An arginine, a histidine and two glutamates share a surface with phenylalanines and other greasy side chains. How should an antibody cover the oily parts while still giving the polar groups suitable partners? That is the problem posed by this site on an SCP2 domain-containing protein from a Candidatus Bathyarchaeota archaeon.

The target: MVHIPLIFKLFEDIKSELENRLSLTPNVGGKTTIEFETPYGNIRFSINGGEVNLNVEEEPSVKIFFDSNSFTRMIFGVETIEDLVFENMVRIHTTQYIGRVISMVKALFPRRTWFMSPIDHW

The starting antibody Fv: VH: EVKLEESGGGLVQPGGSMKLSCATSGFTSEIKFIDWVRQSPEKGLEWVAEIFIESSSRATYYAESVKGRFTISRDDSKRRVYLQMNTLRAEDTGIYYCTGSPLSLWAFLYWGQGTLVTVSA VL: DVVMTQTPLSLPVSLGNQASISCRSSQSLDSGIIPAPLHWYLQKPGQSPKLLIYKASNRFSGVPDRFSGSGSGTDFTLKISRVEAEDLGVYFCSQSQQMPPTFGSGTKLEIK

Backbone model:
């Protein structure tokens, strides 16, 4: 019986959107392998240019630890990784400059402003 | 009250094995990481291993000097974290502390009393 | 690895006087985005280390206000405004910006 973790399926579903977001953010740098550790499981992916790869065996140079609240808020664009770090809601393990890590993850998961619908104007 | 108590230290010969235990109690939902930190006269305080204790993730991390020889694990039913130490060397001698920290603050907030590990012929 | 260098290694002080301990990192701990992940611990004789200051300047719960931390970049300072007997022991700085987290060699605060 083959079982695909929910977090892996989530990233498969959003892969094209992540790649689109990367294309809008020049100078992301070279190849970076990232692992998110969440209550929903872990997910390892690499970024190389504008390409996101989910089938990665390379050891991550960046690990980011979430609880369910912080992960959900970032994925839905309520808060960026920068907001979450400032609010002490995540932990980042990295061997590289943390400012670059924050910038890169912020490009992948930007804050999304939920502008009012015509109803919300009232 | 957060409380950490180490046990299992003692004298062992080079190449031997030893298993340390850290009994945990009084944890709030805020404590997500258990780390082993050791102390020796030669190297001072040295981080050894870490385990993320979130229920669906069992991520572990090791200092390069112990990778492949040490294994950190946990048993949630017993509220214990373990450090299995294999292929022990003289430089592994020291006091081993179990520590706890929250997700967002990578500092060692809570420390046990320590347990002494002596590796000598 | 980020090397943490503390000075002095031994600091004799008279009770009631100010003490100042220096910690230097081999790499900048400034990200421009978050407070420097530079922490201070005190190990009293016969005890395990205990957290005093986190993120350069924040006192941990229960730490007296005579302890203060400051600094940025590669240079950090722990200051004790009026040393009391209970402050004697070994002070360690540490960084947690990069794996592995690393500690300074310690500064022993002792009676002059």
């Amino acid at each position: 019986m083959v079982h695909i973790p929910l977090i892996f399926k989530l990233f498969e579903d959003i892969k094209s959107e992540l790649e689109n977001r990367l294309s809008l953010t020049p100078n992301v740098g070279g190849k970076t392998t990232i692992e998110f550790e969440t209550p929903y499981g872990n997910i390892r992916f690499s970024i190389n240019g504008g390409e996101v790869n989910l089938n990665v065996e390379e050891e991550p140079s960046v690990k980011i630890f979430f609880d369910s609240n912080s992960f959900t808020r970032m994925i839905f664009g309520v808060e960026t990784i920068e907001d979450l770090v400032f609010e002490n809601m995540v932990r980042i393990h990295t061997t590289q400059y943390i400012g670059r890590v924050i910038s890169m993850v912020k490009a992948l998961f930007p804050r999304r402003t939920w502008f009012m619908s015509p109803i919300d104007h009232w | 009250e957060v409380k950490l108590e180490e046990s299992g230290g003692g004298l062992v010969q080079p190449g031997g094995s030893m298993k340390l235990s850290c009994a945990t109690s009084g944890f709030t939902s805020e404590i997500k990481f258990i780390d082993w930190v050791r102390q020796s006269p030669e190297k001072g305080l040295e981080w050894v291993a870490e385990i993320f204790i979130e229920s669906s993730s069992r991520a572990t991390y090791y200092a390069e000097s112990v990778k492949g020889r040490f294994t950190i694990s946990r048993d949630d039913s017993k509220r214990r974290v373990y450090l299995q130490m294999n292929t022990l060397r003289a430089e592994d001698t020291g006091i081993y502390y179990c520590t706890g920290s929250p997700l967002s603050l990578w500092a060692f907030l809570y420390w046990g009393q320590g347990t002494l590990v002596t590796v000598s012929a | 690895d980020v090397v943490m260098t503390q000075t002095p290694l031994s600091l004799p002080v008279s009770l009631g006087n100010q003490a100042s301990i220096s910690c230097r990192s081999s790499q900048s701990l400034d990200s421009g985005i978050i407070p420097a992940p530079l922490h201070w611990y005190l190990q009293k004789p016969g005890q395990s280390p205990k957290l005093l200051i986190y993120k350069a300047s924040n006192r941990f719960s229960g730490v007296p206000d005579r302890f203060s931390g400051s600094g940025s970049g590669t240079d950090f300072t722990l200051k004790i405004s009026r040393v009391e007997a209970e402050d004697l022991g070994v002070y360690f700085c540490s960084q947690s910006q990069q794996m592995p987290p690393t500690f300074g060699s310690g500064t022993k605060l002792e009676i002059k």

Every structure here is a model, and every verdict on binding comes from a prediction of the interface, not a measurement. Antibody residues are marked heavy or light and numbered sequentially along each chain; unmarked residues belong to the target. Each variant is compared with the parent, the best design so far, which changes only when a variant beats it.

Heavy F33, in CDR-H1, rests against F65 and R91, while light S31, in CDR-L1, grazes Y97 and I98. Does heavy F33→D + light S31→N weaken or strengthen the predicted grip? It weakens it greatly, and the model cannot place the antibody with confidence. Losing the aromatic ring is a plausible cause, though this pair cannot separate the two substitutions.

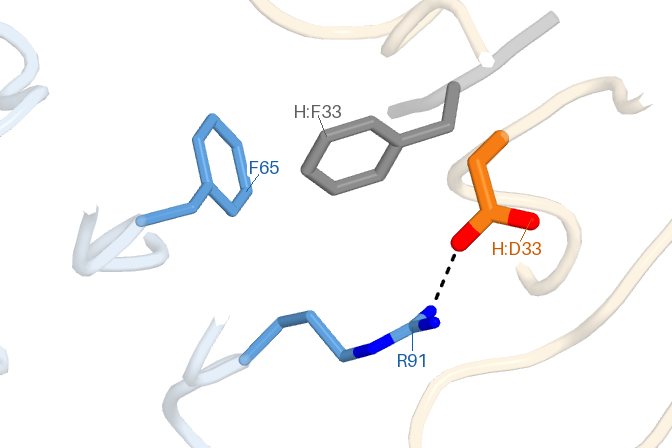
Heavy F33→D beside F65 and R91, with the old side chain gray, the new one orange and target residues blue. Each close-up shows one of several predicted models, with close polar atoms joined by dashes; the description keeps to bonds found in a majority of the models.

Heavy L105, in CDR-H3, makes a backbone hydrogen bond to R91. Is heavy L105→V predicted to bind more strongly or more weakly? Neither; about equally. Valine only brushes R91, so the original bond seems dispensable.

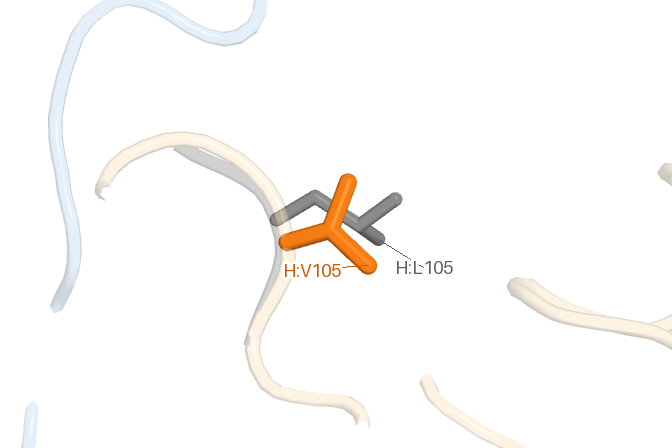
Heavy L105→V, with no target residue close enough to draw.

True or false: heavy L105→S, a polar replacement for the same R91 neighbor, would outperform the parent? False, the two are predicted to tie. Serine also just skims R91, and heavy L103 picks up M89. Side-chain character apparently matters little here.

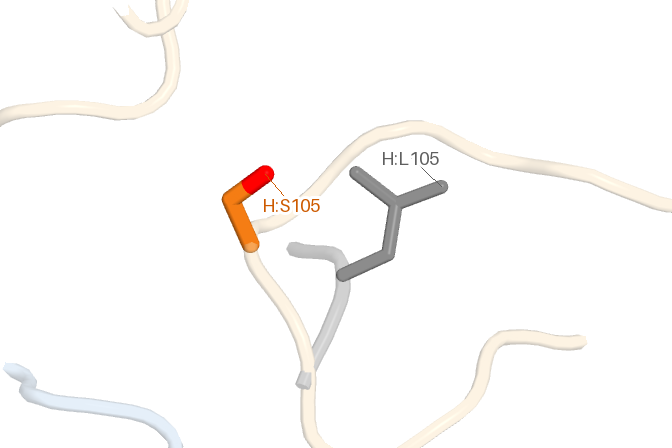
Heavy L105→S, with no target residue near enough to show.

Heavy L103, also in CDR-H3, nestles against F65, F66 and V90. Is heavy L103→M a stronger binder? No, it is predicted to bind about as well. Methionine keeps those partners, and framework residue heavy Y61 meets F65. One flexible hydrophobic side chain seems to stand in for another.

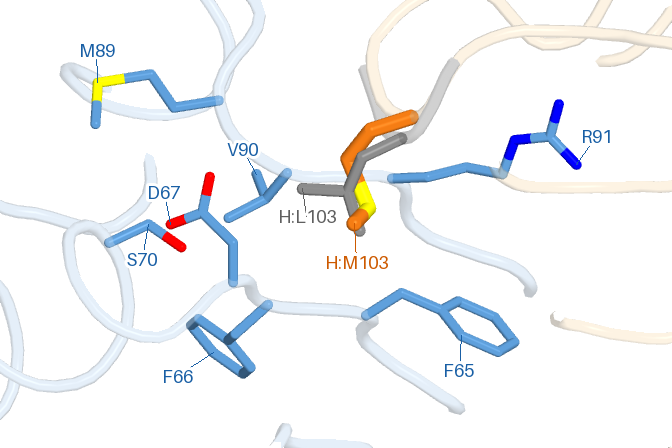
Heavy L103→M among F65, F66 and V90.

Is heavy F33→E, replacing only the ring that lies against F65 and R91, deleterious? Yes, predicted binding falls, and no reliable pose emerges. An acid might seem a natural partner for arginine, but R91 already has a salt bridge with heavy E50. A flat, nonpolar cover for F65 and R91 is probably more useful than another charge.

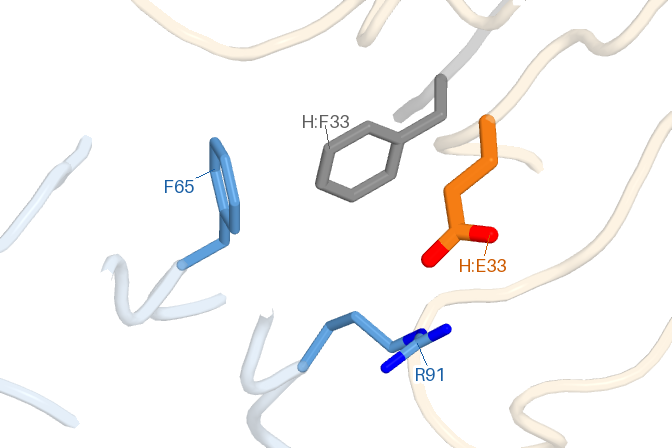
Heavy F33→E next to F65 and R91.

Heavy P102 bonds to R91 through its backbone, and light S31 sits at the fringe of Y97 and I98. What is the predicted impact of heavy P102→A + light S31→T? Negligible, most likely. Alanine preserves the bond, which needs no particular side chain. Threonine leans on I98 and makes a backbone hydrogen bond to Y97, without a net benefit.

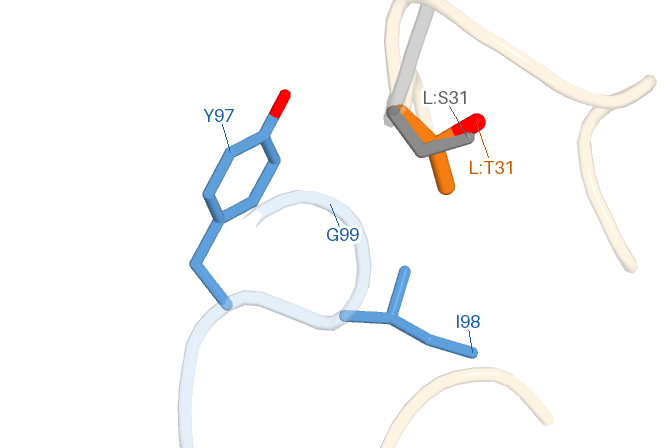
Light S31→T near Y97, I98 and G99.

Heavy F52, in CDR-H2, contacts E37 and F65, and heavy L103 covers F65, F66 and V90. Does heavy F52→H + heavy L103→H loosen or tighten the modelled grip? It loosens it. Heavy H52 scarcely reaches its partners. Heavy H103 keeps both phenylalanines and hydrogen-bonds to the backbone of F65 and D67, but loses V90. The new polar bonds may not repay the lost hydrophobic contact.

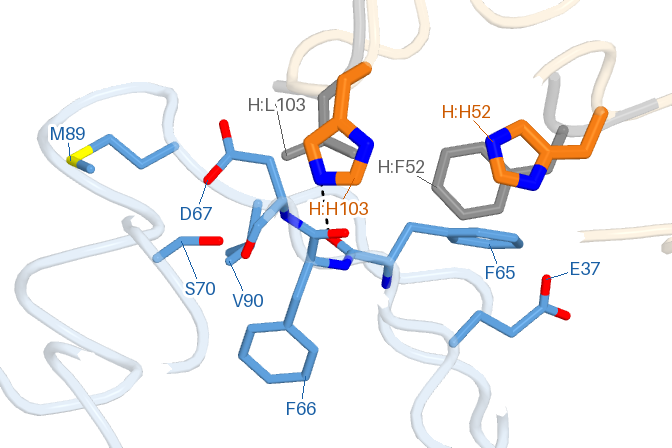
Heavy F52→H + heavy L103→H around E37, F65, F66, D67 and V90.

In CDR-H3, heavy S104 touches N88, and heavy W106 lies against R91 and H93. Stronger or weaker for heavy S104→G + heavy W106→K? Neither; predicted binding is about equal. Glycine makes a backbone-to-backbone hydrogen bond with N88. Lysine retains R91 and bonds to the I92 backbone, but gives up H93. Gains and losses could be cancelling.

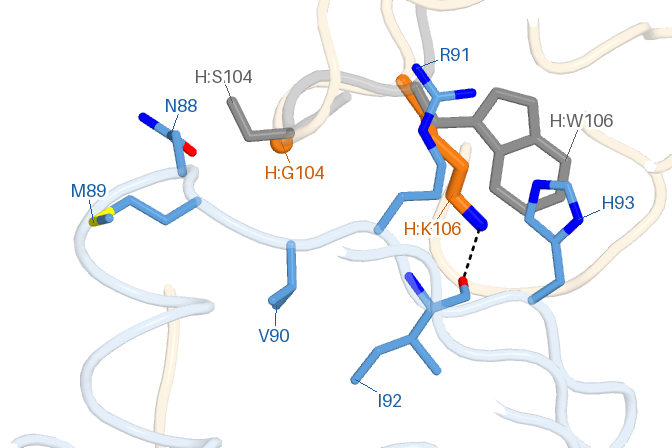
Heavy S104→G + heavy W106→K beside N88, R91, I92 and H93.

True or false: heavy F52→Y, adding a hydroxyl to the ring beside E37 and F65, would beat the parent? True, the prediction improves, and this becomes the parent. Tyrosine stays against F65, while the E37 contact drops away. The ring probably preserves useful packing, but the contacts don't explain the gain.

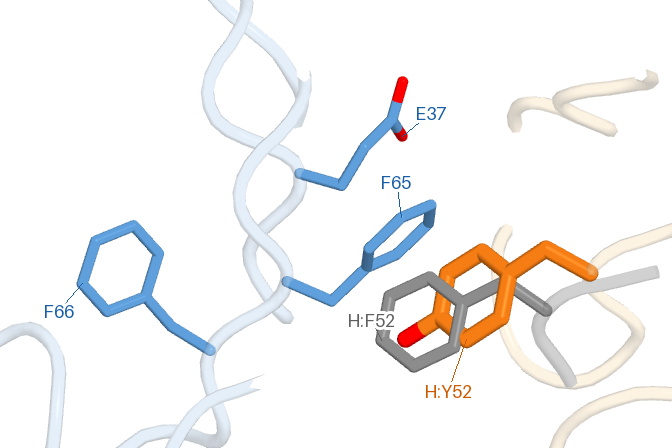
Heavy F52→Y near E37, F65 and F66.

Heavy S57, in CDR-H2, now only grazes E37 and N42, while heavy S104 touches N88. Is heavy S57→N + heavy S104→E a stronger binder? No, it is predicted to be weaker. Asparagine settles against N42 and glutamate keeps N88. A charge with no salt-bridge partner may be costly, but either substitution could be responsible.

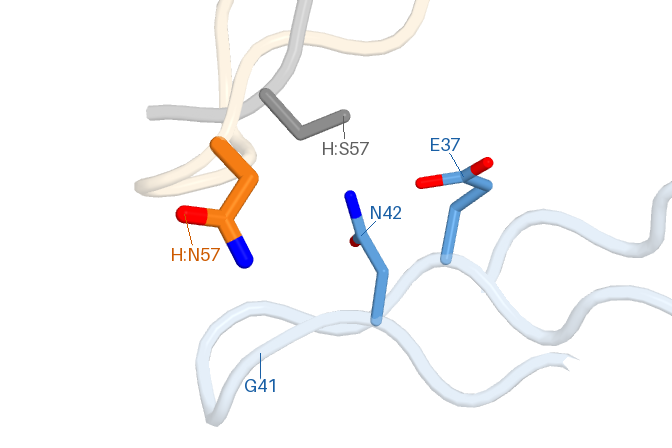
Heavy S57→N near E37, G41 and N42.

In this parent, heavy F33 spans F65, R91 and H93, and heavy L103 still meets F65, F66 and V90. Is heavy F33→E + heavy L103→I deleterious? Yes, severely so in the prediction, which yields no trustworthy pose. This fits the earlier results for acids at heavy position 33, though isoleucine's share is unknown.

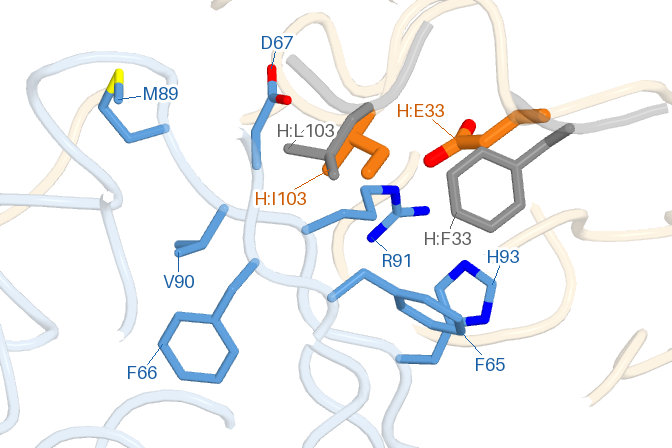
Heavy F33→E + heavy L103→I beside F65, F66, V90, R91 and H93.

In CDR-L1, light S31 just reaches I98, and light G32 has no steady partner. How does light S31→Y + light G32→K affect predicted binding? Positively, most likely, and both are carried forward. Tyrosine lies across E82, I98, G99 and I102 and hydrogen-bonds to E82. Lysine forms a salt bridge with E82, although it approaches the like-charged K106. Together they plausibly help by covering helical surface that the small residues could hardly reach.

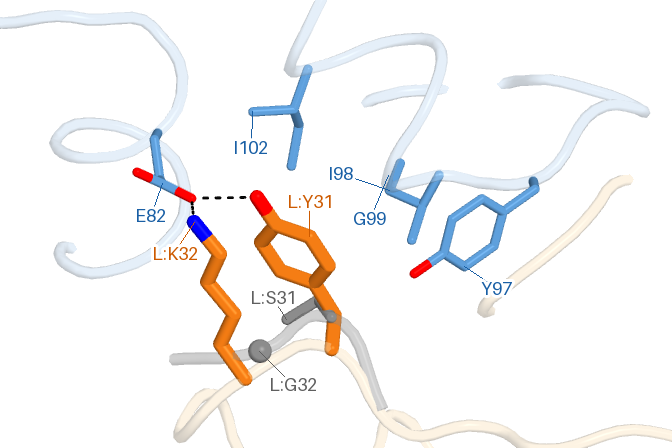
Light S31→Y + light G32→K against E82, I98, G99 and I102.

Heavy S104 still touches N88. Light M99, in CDR-L3, rests on H93 and T94, sharing a backbone-to-backbone hydrogen bond with T94. Does heavy S104→G + light M99→L weaken or strengthen the predicted grip? It strengthens it, and the pair joins the parent.

Leucine keeps methionine's contacts, while glycine only skims N88, M89 and V90. Elsewhere, heavy Y52 regains E37, heavy L103 makes a backbone bond to R91, and light P35 reaches F86, though light Y31 loses I98 and its bond to E82. The loops may be seating better, but neither substitution can claim the credit alone.

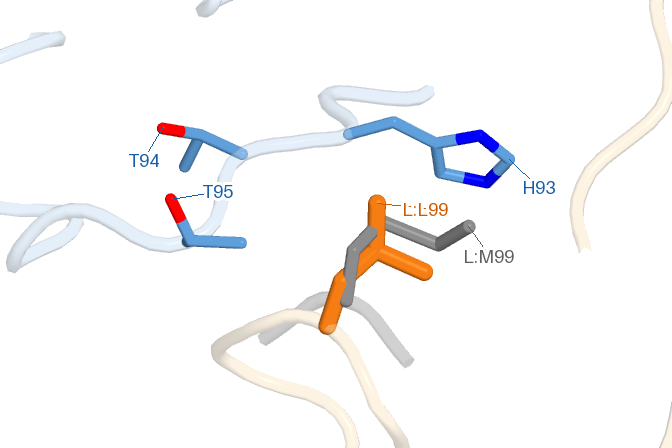
Light M99→L beside H93, T94 and T95.

Heavy W106 continues to lie against R91 and H93. Is heavy W106→K, by itself on this parent, predicted to be stronger or weaker? Much weaker. As before, lysine keeps R91, bonds to the I92 backbone and loses H93. Trading a broad ring for a positive charge beside arginine could be costly. Yet the same lysine, also with heavy G104, tied earlier, so its effect seems to depend on the surrounding design in a way these contacts don't explain.

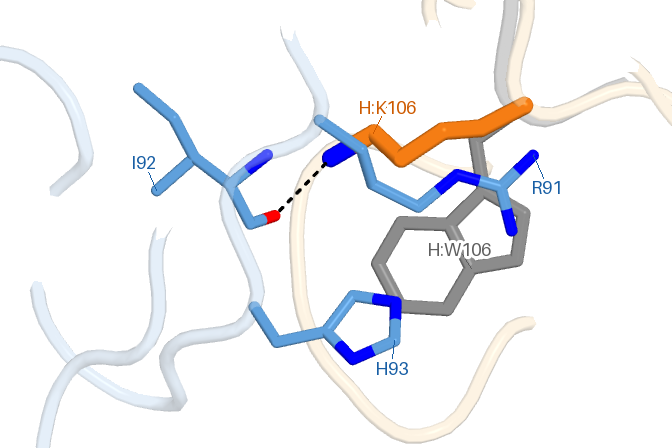
Heavy W106→K next to R91, I92 and H93.

Heavy P102 has its backbone bond to R91, and light L99 sits against H93 and T94. True or false: heavy P102→H + light L99→Q would outperform the parent? False, it is predicted to fall far short. The backbone bonds at both positions survive, but glutamine no longer packs against H93 or T94. That loss, or histidine's bulk in CDR-H3, may be the cause.

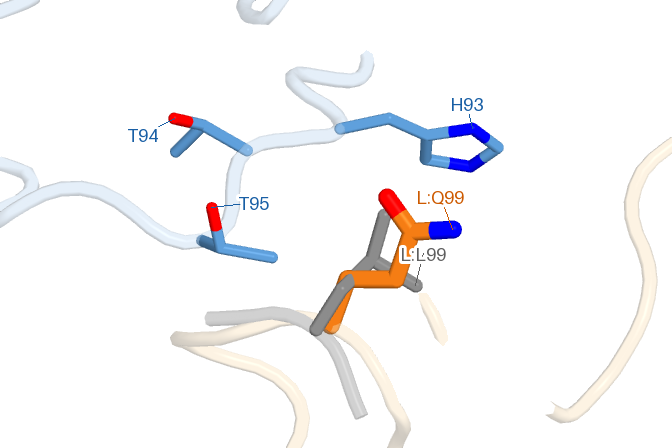
Light L99→Q near H93, T94 and T95.

Light P35, in CDR-L1, touches F86, and light L99 contacts H93 and T94. Is light P35→M + light L99→F a stronger binder? No, the model makes it weaker. Methionine finds no lasting partner. Phenylalanine keeps H93 and the T94 backbone bond but loses its packing against T94. Fit probably matters more than added hydrophobic bulk, though the two effects are not separated.

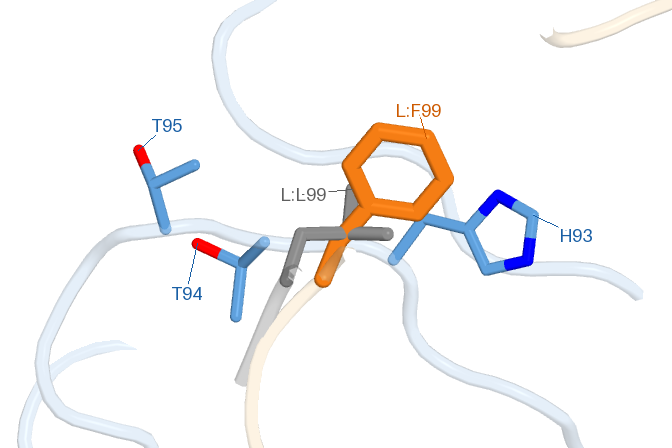
Light L99→F beside H93, T94 and T95.

The best design overall carries heavy F52→Y + heavy S104→G + light S31→Y + light G32→K + light M99→L. It has a confidently modelled interface and is predicted to bind far better than the start.

Its sequence: VH: EVKLEESGGGLVQPGGSMKLSCATSGFTSEIKFIDWVRQSPEKGLEWVAEIYIESSSRATYYAESVKGRFTISRDDSKRRVYLQMNTLRAEDTGIYYCTGSPLGLWAFLYWGQGTLVTVSA VL: DVVMTQTPLSLPVSLGNQASISCRSSQSLDYKIIPAPLHWYLQKPGQSPKLLIYKASNRFSGVPDRFSGSGSGTDFTLKISRVEAEDLGVYFCSQSQQLPPTFGSGTKLEIK

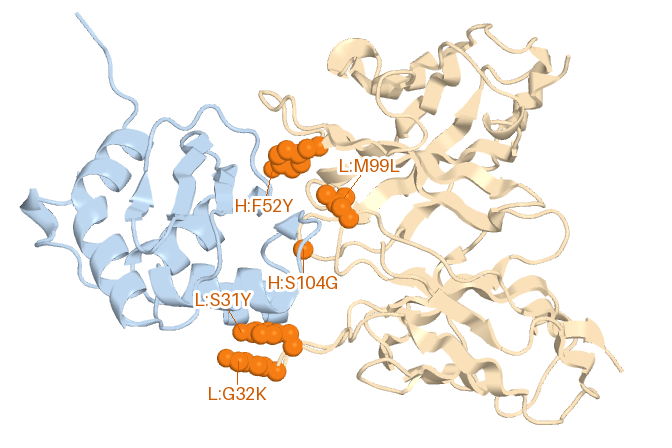
The final complex, with the target pale blue, the antibody pale orange and side chains that differ from the start as orange spheres.

So what does this target want? The predictions favor aromatic cover over the strands carrying F65, R91 and H93: phenylalanine at heavy 33, tyrosine at heavy 52 and, in the final setting, tryptophan at heavy 106. Leucine or methionine at heavy 103 suits F65 and F66. Heavy E50 supplies the salt bridge to R91 throughout the start and final models, though it is never varied. Heavy 105 tolerates smaller residues.

On the light chain, the predictions favor tyrosine at 31 with lysine at 32 beside the helices. Lysine's own value is uncertain, since the final model keeps it near K106 without the E82 salt bridge. Leucine at light 99, against H93 and T94, is favored together with glycine at heavy 104, and proline at light 35 maintains the F86 contact.

The predictions argue against acids at heavy 33, lysine at heavy 106 in the final design, and combinations that trade close nonpolar packing for polar groups or poorly fitting bulk.